# Reshaping a minibinder against an SprT-like domain

The starting design was a 79-residue minibinder that rested its sheet against the target's helices and ran its fifth strand alongside a target strand. The target was an SprT-like domain-containing protein from Crocinitomicaceae, possibly one domain of it.

Target sequence: MVQFSETLRPFLPSGTEYYVAKFLIEHVVHFKVSKKRSTKLGDYRQPFEGEPHRISVNGDLNQYAFLVTTIHEMAHLTTFDKFGNRVKSHGKEWKAEFADLFQPIVERDILPSDVTMAVNNYLKNAKAASCSDERLYRVLRRYNKNKGILVEHLEMGAIFEIKGRAFQLGKKLRKRYECKDLANGKTYRVLGLAEIDKLREDE

Starting design: MKFKIFSAEKKGDNFYVVEGEVELKTKDGKIKKRRFRGRLLKLSPDLFAMAFTVLDDDDDDDDLELVLVPAPAEELDIN

Here is the predicted structure of the unmutated complex.
């Protein structure tokens, strides 16, 4: 078991791999470390027609983001096991499960204090289903080795690329920016937290 | 998901490093056979944990996957 759990060592904070591996085995989880996905950091799918619980987490996440995301998906699993589909996806039941699953990690005192505080603040927020995810993942992003440029870091009128398409940054809305696609002239509402692939410099 | 093991090296009690071939379903329902390298833990006579990566000729390994196999790698084909 200990040797097997070392398979997860490249992705998790040292001292957490046994806890995660034990959970995956005990719950018969099909677990996948996925290549980078732009739309989500992790995914949970409930058992269906002979398929087991399925969890995937992006492999390019830093170790703390990977751990928190994995526990997030594990909480969906335990919420489904106890309550089925009768509760809100990120409601109070899910929060209770996440807190319970995260507690043994806190007790090991192996996480940076800012990460622990950010998780605790996330769990206290009554509206955790939206804005507080953003705050938590801003803290987790501090531990990326290669911090990308976010749309919110750009100046008005900056030209940038996402997946080979060029955009010009326009006005800020609440959490989004109006970005004009330079190929078709259409305006899109892009999150300030979105990472750009390339900034076109003014020389 | 079906594994055929070509080589296995015992690295501990009930723990093996393995290479072989895995049958994977594509999105169009076809079955493709891919080479894999993995770690195998025997949990009971009828239950194994397999952590594996698919190997491709273009030197890019696929994602790490962990599965429980209740009908395990019953086909051990050692040359």
């Amino acid at each position: 078991m200990v040797q097997f759990s070392e398979t997860l060592r490249p992705f998790l904070p040292s001292g957490t791999e046994y806890y995660v591996a034990k959970f995956l085995i005990e719950h018969v989880v099909h677990f996948k470390v996925s290549k980078k996905r732009s739309t989500k950091l992790g995914d949970y799918r409930q058992p269906f027609e002979g398929e087991p619980h399925r969890i995937s987490v992006n492999g390019d996440l830093n170790q703390y983001a990977f751990l928190v995301t994995t526990i997030h998906e594990m909480a969906h699993l335990t919420t489904f096991d106890k309550f089925g589909n009768r509760v809100k996806s990120h409601g109070k039941e899910w929060k209770a499960e996440f807190a319970d699953l995260f507690q043994p990690i806190v007790e090991r005192d192996i996480l940076p204090s800012d990460v622990t505080m950010a998780v605790n603040n996330y769990l206290k927020n009554a509206k955790a289903a939206s804005c507080s995810d953003e705050r938590l993942y801003r803290v987790l992003r501090r531990y990326n080795k290669n911090k990308g440029i976010l749309v919110e870091h750009l100046e008005m009128g900056a030209i940038f690329e996402i997946k080979g398409r060029a955009f010009q940054l326009g006005k800020k809305l609440r959490k989004r920016y109006e970005c004009k696609d330079l190929a078709n002239g259409k305006t899109y509402r892009v999150l300030g937290l979105a990472e750009i692939d390339k900034l076109r410099e003014d020389e | 998901m079906k594994f055929k093991i070509f080589s296995a090296e015992k690295k501990g009690d009930n723990f093996y490093v393995v290479e072989g071939e895995v049958e994977l379903k594509t999105k169009d329902g076809k079955i493709k056979k891919r080479r894999f390298r993995g770690r195998l833990l025997k949990l009971s006579p009828d239950l194994f944990a397999m952590a594996f990566t698919v190997l491709d000729d273009d030197d890019d390994d696929d994602d790490l996957e962990l599965v429980l196999v209740p009908a395990p790698a019953e086909e051990l084909d050692i040359n």

Every structure and binding effect here was predicted by computer, and none was measured.

The binder's Phe15, Leu41, Ala49 and Ala51 gathered around the target's helical Phe4. Its Leu64 and Leu66 made backbone hydrogen bonds with target Val33 and Phe31, while Asp63, in its acidic loop, formed a salt bridge with target Lys32. This design was our first lead, and all swaps were made in the binder.

## Phe15Leu, Glu65Gln, Val67Leu, Leu68Asn

With leucine in place of Phe15, glutamine in place of Glu65, leucine in place of Val67 and asparagine in place of Leu68, predicted affinity fell sharply. No reliable pose emerged, so we had no new contacts to inspect. Leu68 had rested against target Ile25 and Val28, and a polar amide may have suited that greasy patch poorly.

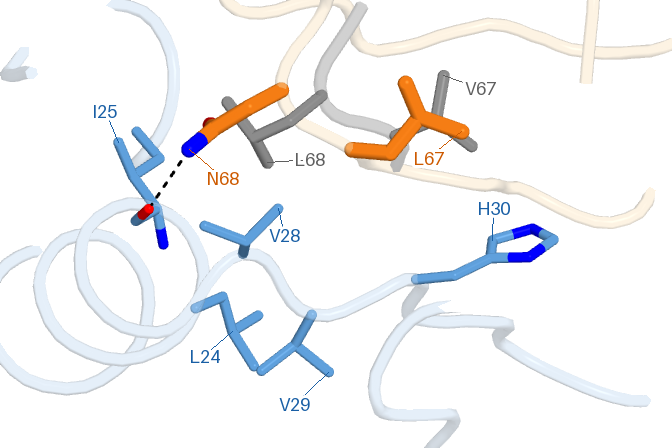
Asparagine in place of Leu68 and leucine in place of Val67 near target Ile25, Val28 and His30, with old side chains gray, new ones orange and target residues blue. Dashes in these pictures mark polar contacts in a single prediction; the description keeps to bonds found in a majority of the models.

## Phe15Tyr, Glu65Leu, Pro70Ala

The design with tyrosine in place of Phe15, leucine in place of Glu65 and alanine in place of Pro70 was predicted to perform better than the start, and became the current lead. Glu65 had hydrogen-bonded to target His30, whereas Leu65 lay among target Phe11, Val33, Ser34, Lys35 and Gly59. Tyr15 added a hydrogen bond to the backbone of target Gln3, and Ala70 reached target Val28, where proline had made no lasting contact.

The pose had shifted, moving the fifth strand along by two residues. Leu66 now paired with target Val33, and Leu68 with target Phe31, its side chain tucked against target Phe4, Leu8 and Leu24. Better burial of these leucines may explain the gain.

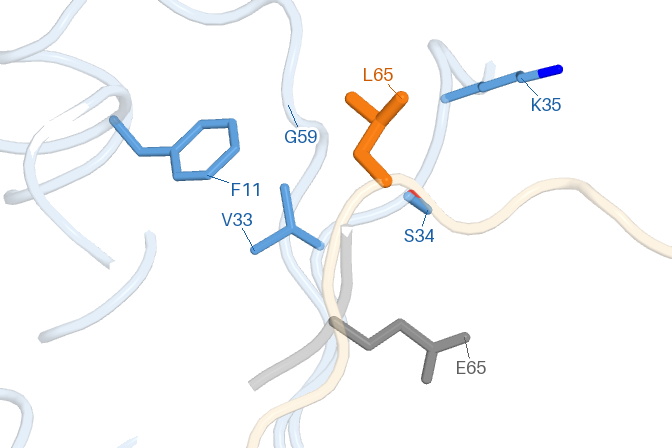
Leucine in place of Glu65 near target Phe11, Val33 and Lys35, with the old binder laid onto the new pose.

## Ala49Leu, Leu66Met, Val67Trp

Leucine in place of Ala49, methionine in place of Leu66 and tryptophan in place of Val67 left a weaker predicted binder than the current lead. Leu49 still met target Phe4 and Ile25, Met66 still met target Phe11 and Val33, and Trp67 spread beyond target Lys32 to His30 and Phe31. Although binder Arg39 left target Thr7, the contacts did not clearly explain the loss.

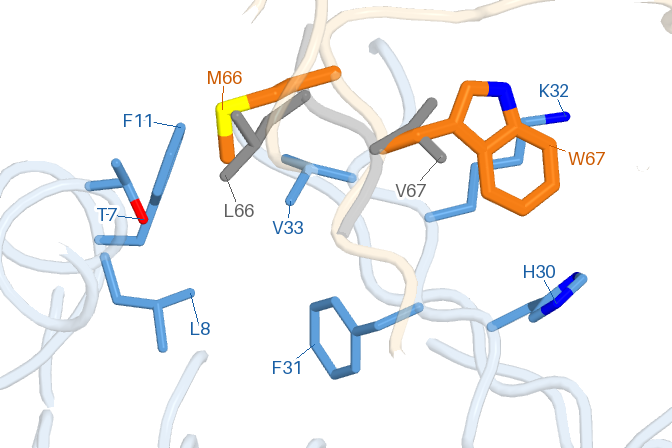
Methionine in place of Leu66 and tryptophan in place of Val67, near target Phe11 and His30 through Val33.

## Gly12Pro, Leu41Met, Asp63Gly

With proline in place of Gly12, methionine in place of Leu41 and glycine in place of Asp63, computed affinity fell. Met41 kept target Met1 and Phe4 as neighbours, and Gly63 kept the backbone bond to target Lys35. However, position 12 lost its faint touch on target Gln3, Tyr15 left target Phe4, and Ala49 left target Ile25. Perhaps proline, an awkward residue in strands, disturbed the sheet.

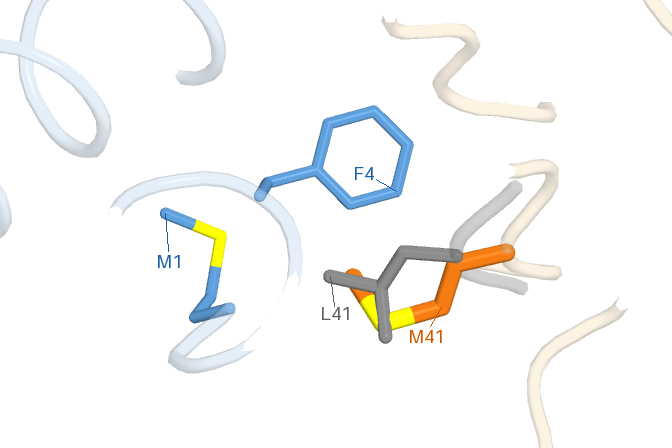
Methionine in place of Leu41, beside target Met1 and Phe4.

## Tyr15His, Leu68Ala, Val69Leu

The design with histidine in place of Tyr15, alanine in place of Leu68 and leucine in place of Val69 was predicted to perform far worse than the current lead. Ala68 preserved the backbone pairing but lost leucine's side-chain contacts with target Phe4, Leu8, Leu24 and Phe31. His15 also let go of target Phe4, while Leu69 stayed on target His30. Uncovering that hydrophobic pocket was the likely cost.

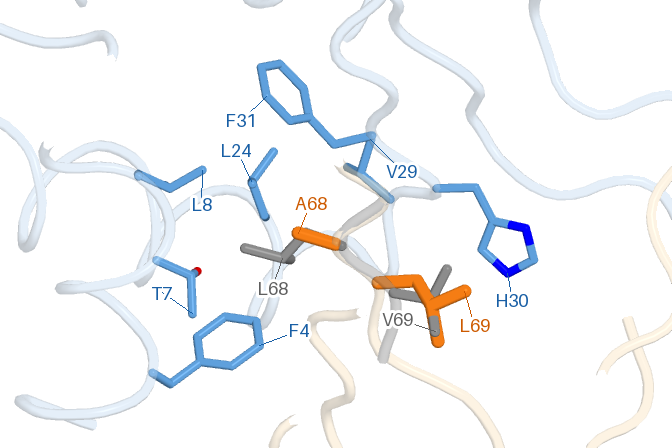
Alanine in place of Leu68 and leucine in place of Val69, near target Phe4, Leu8, Leu24, His30 and Phe31.

## Gly12Ala, Tyr15Phe, Val69Gln, Ala70Val

Alanine in place of Gly12, phenylalanine in place of Tyr15, glutamine in place of Val69 and valine in place of Ala70 made a stronger predicted binder, and all four were carried forward. Ala70 had touched only target Val28, but Val70 reached Ile25 too, a plausible benefit of a larger, strand-friendly side chain. Phe15 gave up tyrosine's hydrogen bond yet stayed against target Gln3 and Phe4. Ala12 and Gln69 kept their predecessors' contacts.

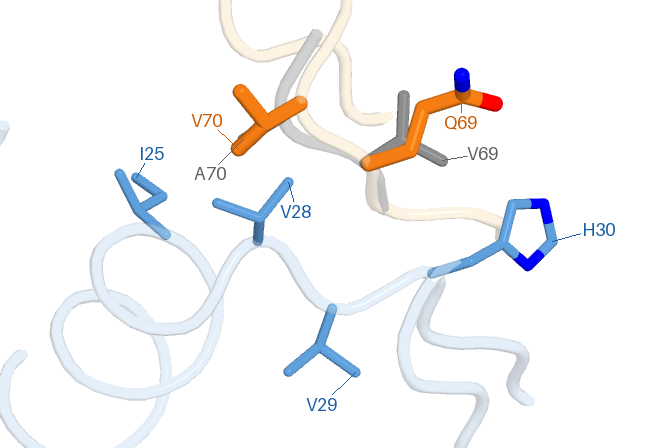
Valine in place of Ala70 and glutamine in place of Val69, near target Ile25, Val28 and His30.

## Asp62Val, Leu64Ser, Leu68Ile

With valine in place of Asp62, serine in place of Leu64 and isoleucine in place of Leu68, predicted affinity rose, and this became the current lead. Ile68 lost target Leu24 but held Phe4, Leu8 and Phe31. Val62 and Ser64 kept the existing contacts with target Lys35 and Lys32, respectively. New salt bridges joined binder Asp60 and Asp63 to those same lysines, suggesting that the loop presented its charges better.

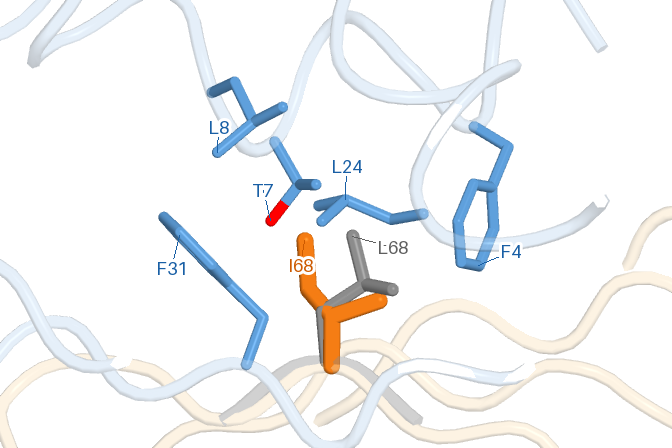
Isoleucine in place of Leu68, among target Phe4, Leu8, Leu24 and Phe31.

## Leu43Phe, Ala51Arg, Val67Ile

The design with phenylalanine in place of Leu43, arginine in place of Ala51 and isoleucine in place of Val67 fared far worse in the predictions than the current lead. It could not be placed on the target with confidence. Leu43 had touched target Ile25, and Val67 target His30. Little Ala51 had fitted against target Phe4 and Thr7, where a long, charged arginine may have found no room.

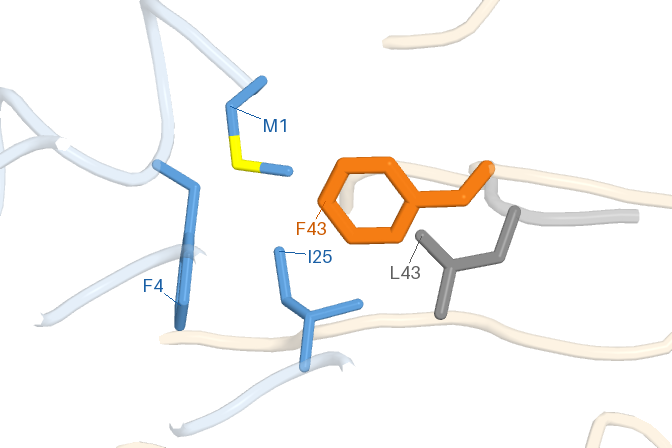
Phenylalanine in place of Leu43, near target Met1, Phe4 and Ile25.

## Leu43Thr, Met50Phe, Val62Glu

Threonine in place of Leu43, phenylalanine in place of Met50 and glutamate in place of Val62 left a much weaker predicted binder. Thr43 only grazed target Ile25, and Phe50, like methionine, hardly reached target Phe4. Glu62 kept its backbone bond to target Lys35, but binder Asp60 lost its salt bridge there. Thinner hydrophobic cover and a more crowded set of negative charges could both have contributed.

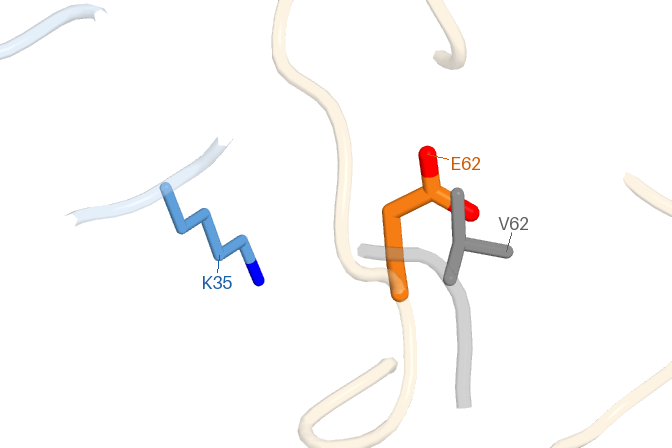
Glutamate in place of Val62, beside target Lys35.

## Asp63Glu, Leu65Phe, Gln69Arg

With glutamate in place of Asp63, phenylalanine in place of Leu65 and arginine in place of Gln69, modelled affinity fell. Phe65 retained leucine's partners, while Arg69 merely brushed target Val29 and His30. Glu63 lost the salt bridge to target Lys32 despite keeping its charge, and binder Ser64 left that lysine too. Side-chain length may therefore have mattered in the loop.

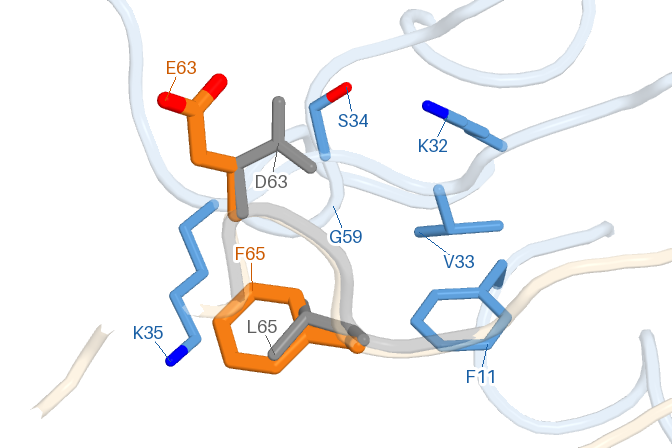
Phenylalanine in place of Leu65 and glutamate in place of Asp63, near target Lys32 through Lys35.

## Leu41Phe, Leu43Glu, Ile68Leu

The design with phenylalanine in place of Leu41, glutamate in place of Leu43 and leucine in place of Ile68 was predicted to perform worse than the current lead. Leu68 matched isoleucine's contacts. Phe41 traded target Met1 for Gln3 and Thr7, and Glu43 hydrogen-bonded to that methionine's backbone. Meanwhile, binder Phe15 and Ala51 lost target Phe4, and Ala49 lost target Ile25, as though added bulk or charge had lifted the sheet.

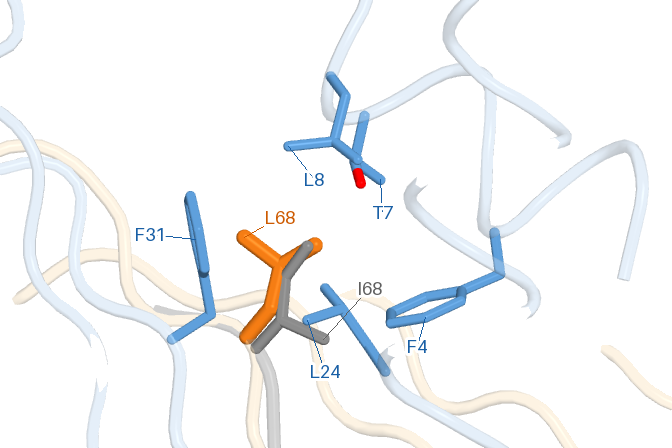
Leucine in place of Ile68, among target Phe4, Leu8 and Phe31.

## Asp59Ala, Ser64Ala, Asn79Gln

Alanine in place of both Asp59 and Ser64, with glutamine in place of Asn79, left a predicted binder about as good as the current lead, which we kept. Ala64 stayed against target Lys32, and position 79 still made no lasting contact. Ala59 gained a backbone hydrogen bond to target Lys35, possibly offsetting the salt bridges that binder Asp57 and Asp60 lost there.

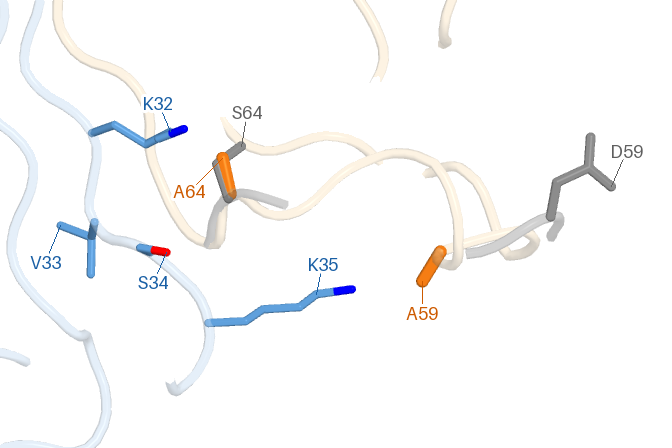
Alanine in place of Ser64 and Asp59, near target Lys32 and Lys35.

## Leu43Arg, Leu66Asn, Val67Tyr, Val70Thr

With arginine in place of Leu43, asparagine in place of Leu66, tyrosine in place of Val67 and threonine in place of Val70, predicted affinity dropped steeply. Arg43 still reached target Ile25, but the fifth strand loosened. Asn66 lost target Thr7, Phe11 and Val33, backbone bond included. Tyr67 only skimmed target Phe31, and Thr70 lost target Ile25 and Val28. Polar groups probably made poor replacements for the strand's hydrophobic anchors.

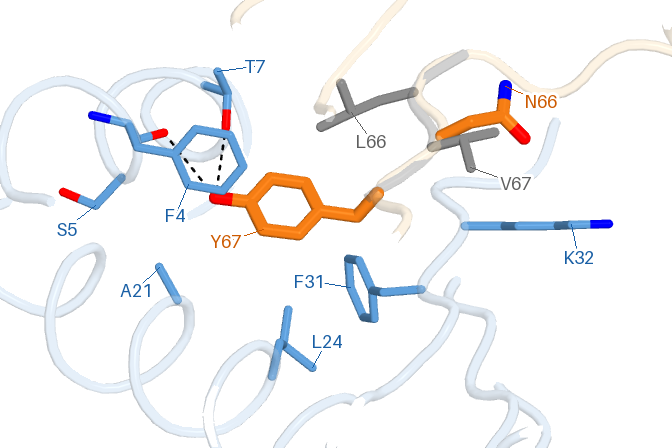
Asparagine in place of Leu66 and tyrosine in place of Val67, near target Thr7, Phe31 and Lys32.

## Ala12Gly, Leu65His, Leu66Gly

The design with glycine in place of Ala12, histidine in place of Leu65 and glycine in place of Leu66 was computed to perform far worse than the current lead. Position 12 remained marginal, and both 65 and 66 kept their backbone bonds to target Val33. Yet His65 leaned only on target Lys35, and Gly66 had no side chain to offer target Phe11. Backbone pairing alone apparently was not enough.

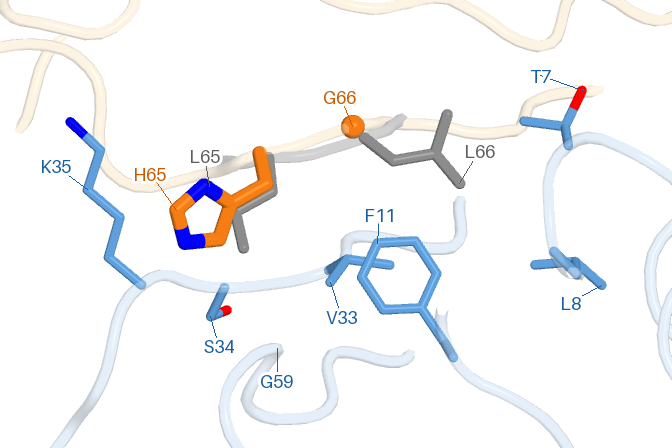
Histidine in place of Leu65 and glycine in place of Leu66, near target Phe11, Val33 and Lys35.

## Phe15Ser, Arg39Leu, Ile68Thr

Serine in place of Phe15, leucine in place of Arg39 and threonine in place of Ile68 left a far weaker predicted binder. Ser15 lost target Phe4, while Leu39 reached it but gave up arginine's hydrogen bond to target Gln3. Thr68 abandoned the pocket and the pairing with target Phe31, hydrogen-bonding to target His30 instead. Threonine branches like isoleucine, but was probably too small and polar here.

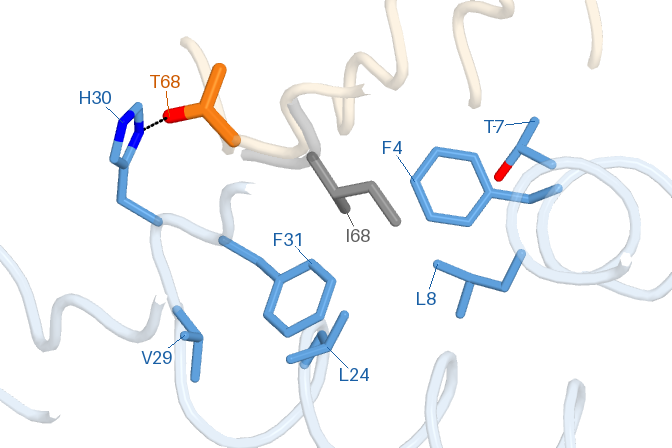
Threonine in place of Ile68, near target Phe4, Leu8, His30 and Phe31.

## Ser64Glu, Leu65Met, Leu66Lys

With glutamate in place of Ser64, methionine in place of Leu65 and lysine in place of Leu66, expected affinity fell greatly. The strand slipped by one residue: Glu64 paired with target Val33, Met65 took over Leu66's site at target Thr7 and Phe11, and Lys66 moved to target Lys32. Binder Val62 and Asp63 lost their backbone bonds to target Lys35. The slip may have avoided burying lysine's charge.

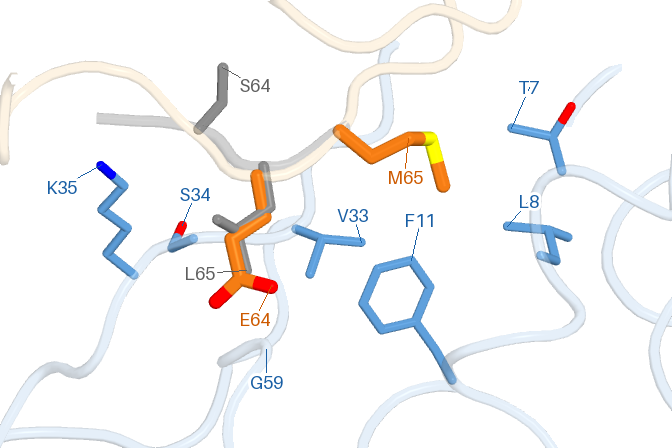
Methionine in place of Leu65 and glutamate in place of Ser64, near target Thr7, Phe11, Val33 and Gly59.

## Phe15Tyr, Leu41Ile, Asp60His

The design with tyrosine in place of Phe15, isoleucine in place of Leu41 and histidine in place of Asp60 was predicted to perform about on par with the current lead, and was not carried forward. Ile41 kept leucine's contacts with target Met1 and Phe4. Tyr15 added a hydrogen bond to the backbone of target Gln3, while His60 lost the salt bridge to target Lys35. These changes may have been small, or may have cancelled.

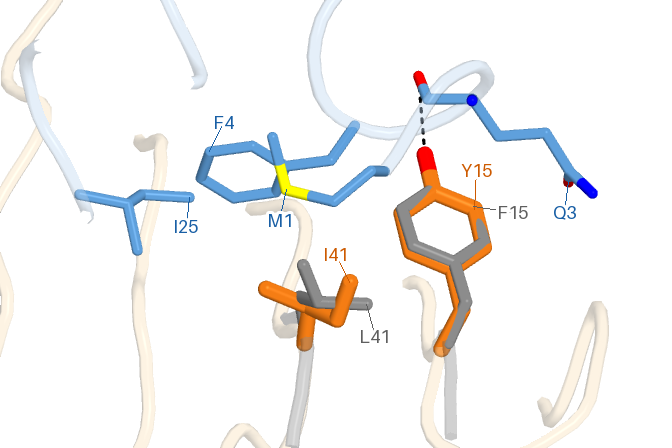
Tyrosine in place of Phe15 and isoleucine in place of Leu41, near target Met1, Gln3 and Phe4.

## The overall best design

The best design was the one that introduced Val62, Ser64 and Ile68, having inherited Ala12, Leu65, Gln69 and Val70. It was predicted to bind far better than the start, with a confidently modelled interface.

Final design: MKFKIFSAEKKADNFYVVEGEVELKTKDGKIKKRRFRGRLLKLSPDLFAMAFTVLDDDDDDVDSLLVIQVAPAEELDIN

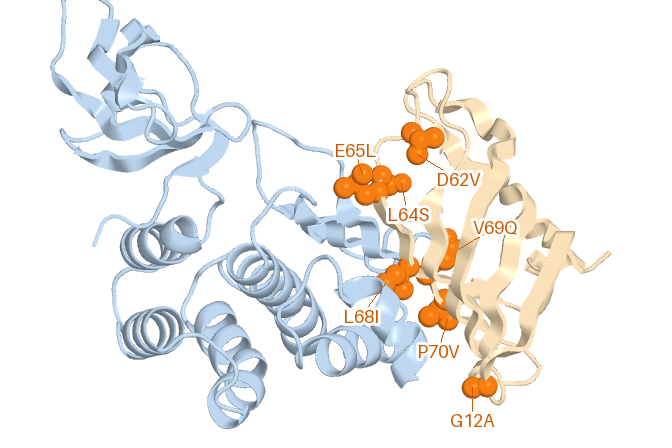
The whole final complex, with the target pale blue, the binder pale orange and side chains that differ from the start as orange spheres.

## What this target wanted

The predictions favored a binder strand paired with target Phe31 and Val33 and anchored by aliphatic side chains: leucines at 65 and 66, isoleucine or leucine at 68, and valine at 70. Across the binder's sheet, they favored phenylalanine or tyrosine at 15, leucine or isoleucine at 41, leucine at 43 and alanines at 49 and 51, together covering target Phe4 and Ile25. An acidic loop complemented target Lys32 and Lys35, with Asp63 worth keeping, although the salt bridges to Lys35 seemed replaceable.

Because swaps came in groups, these preferences remained inferences. The clearest thing to avoid was a tiny, polar or charged residue at binder position 66 or 68, since every design carrying one fared far worse in the predictions. Designs that enlarged Ala49 or Ala51, or replaced Leu43, also lost ground.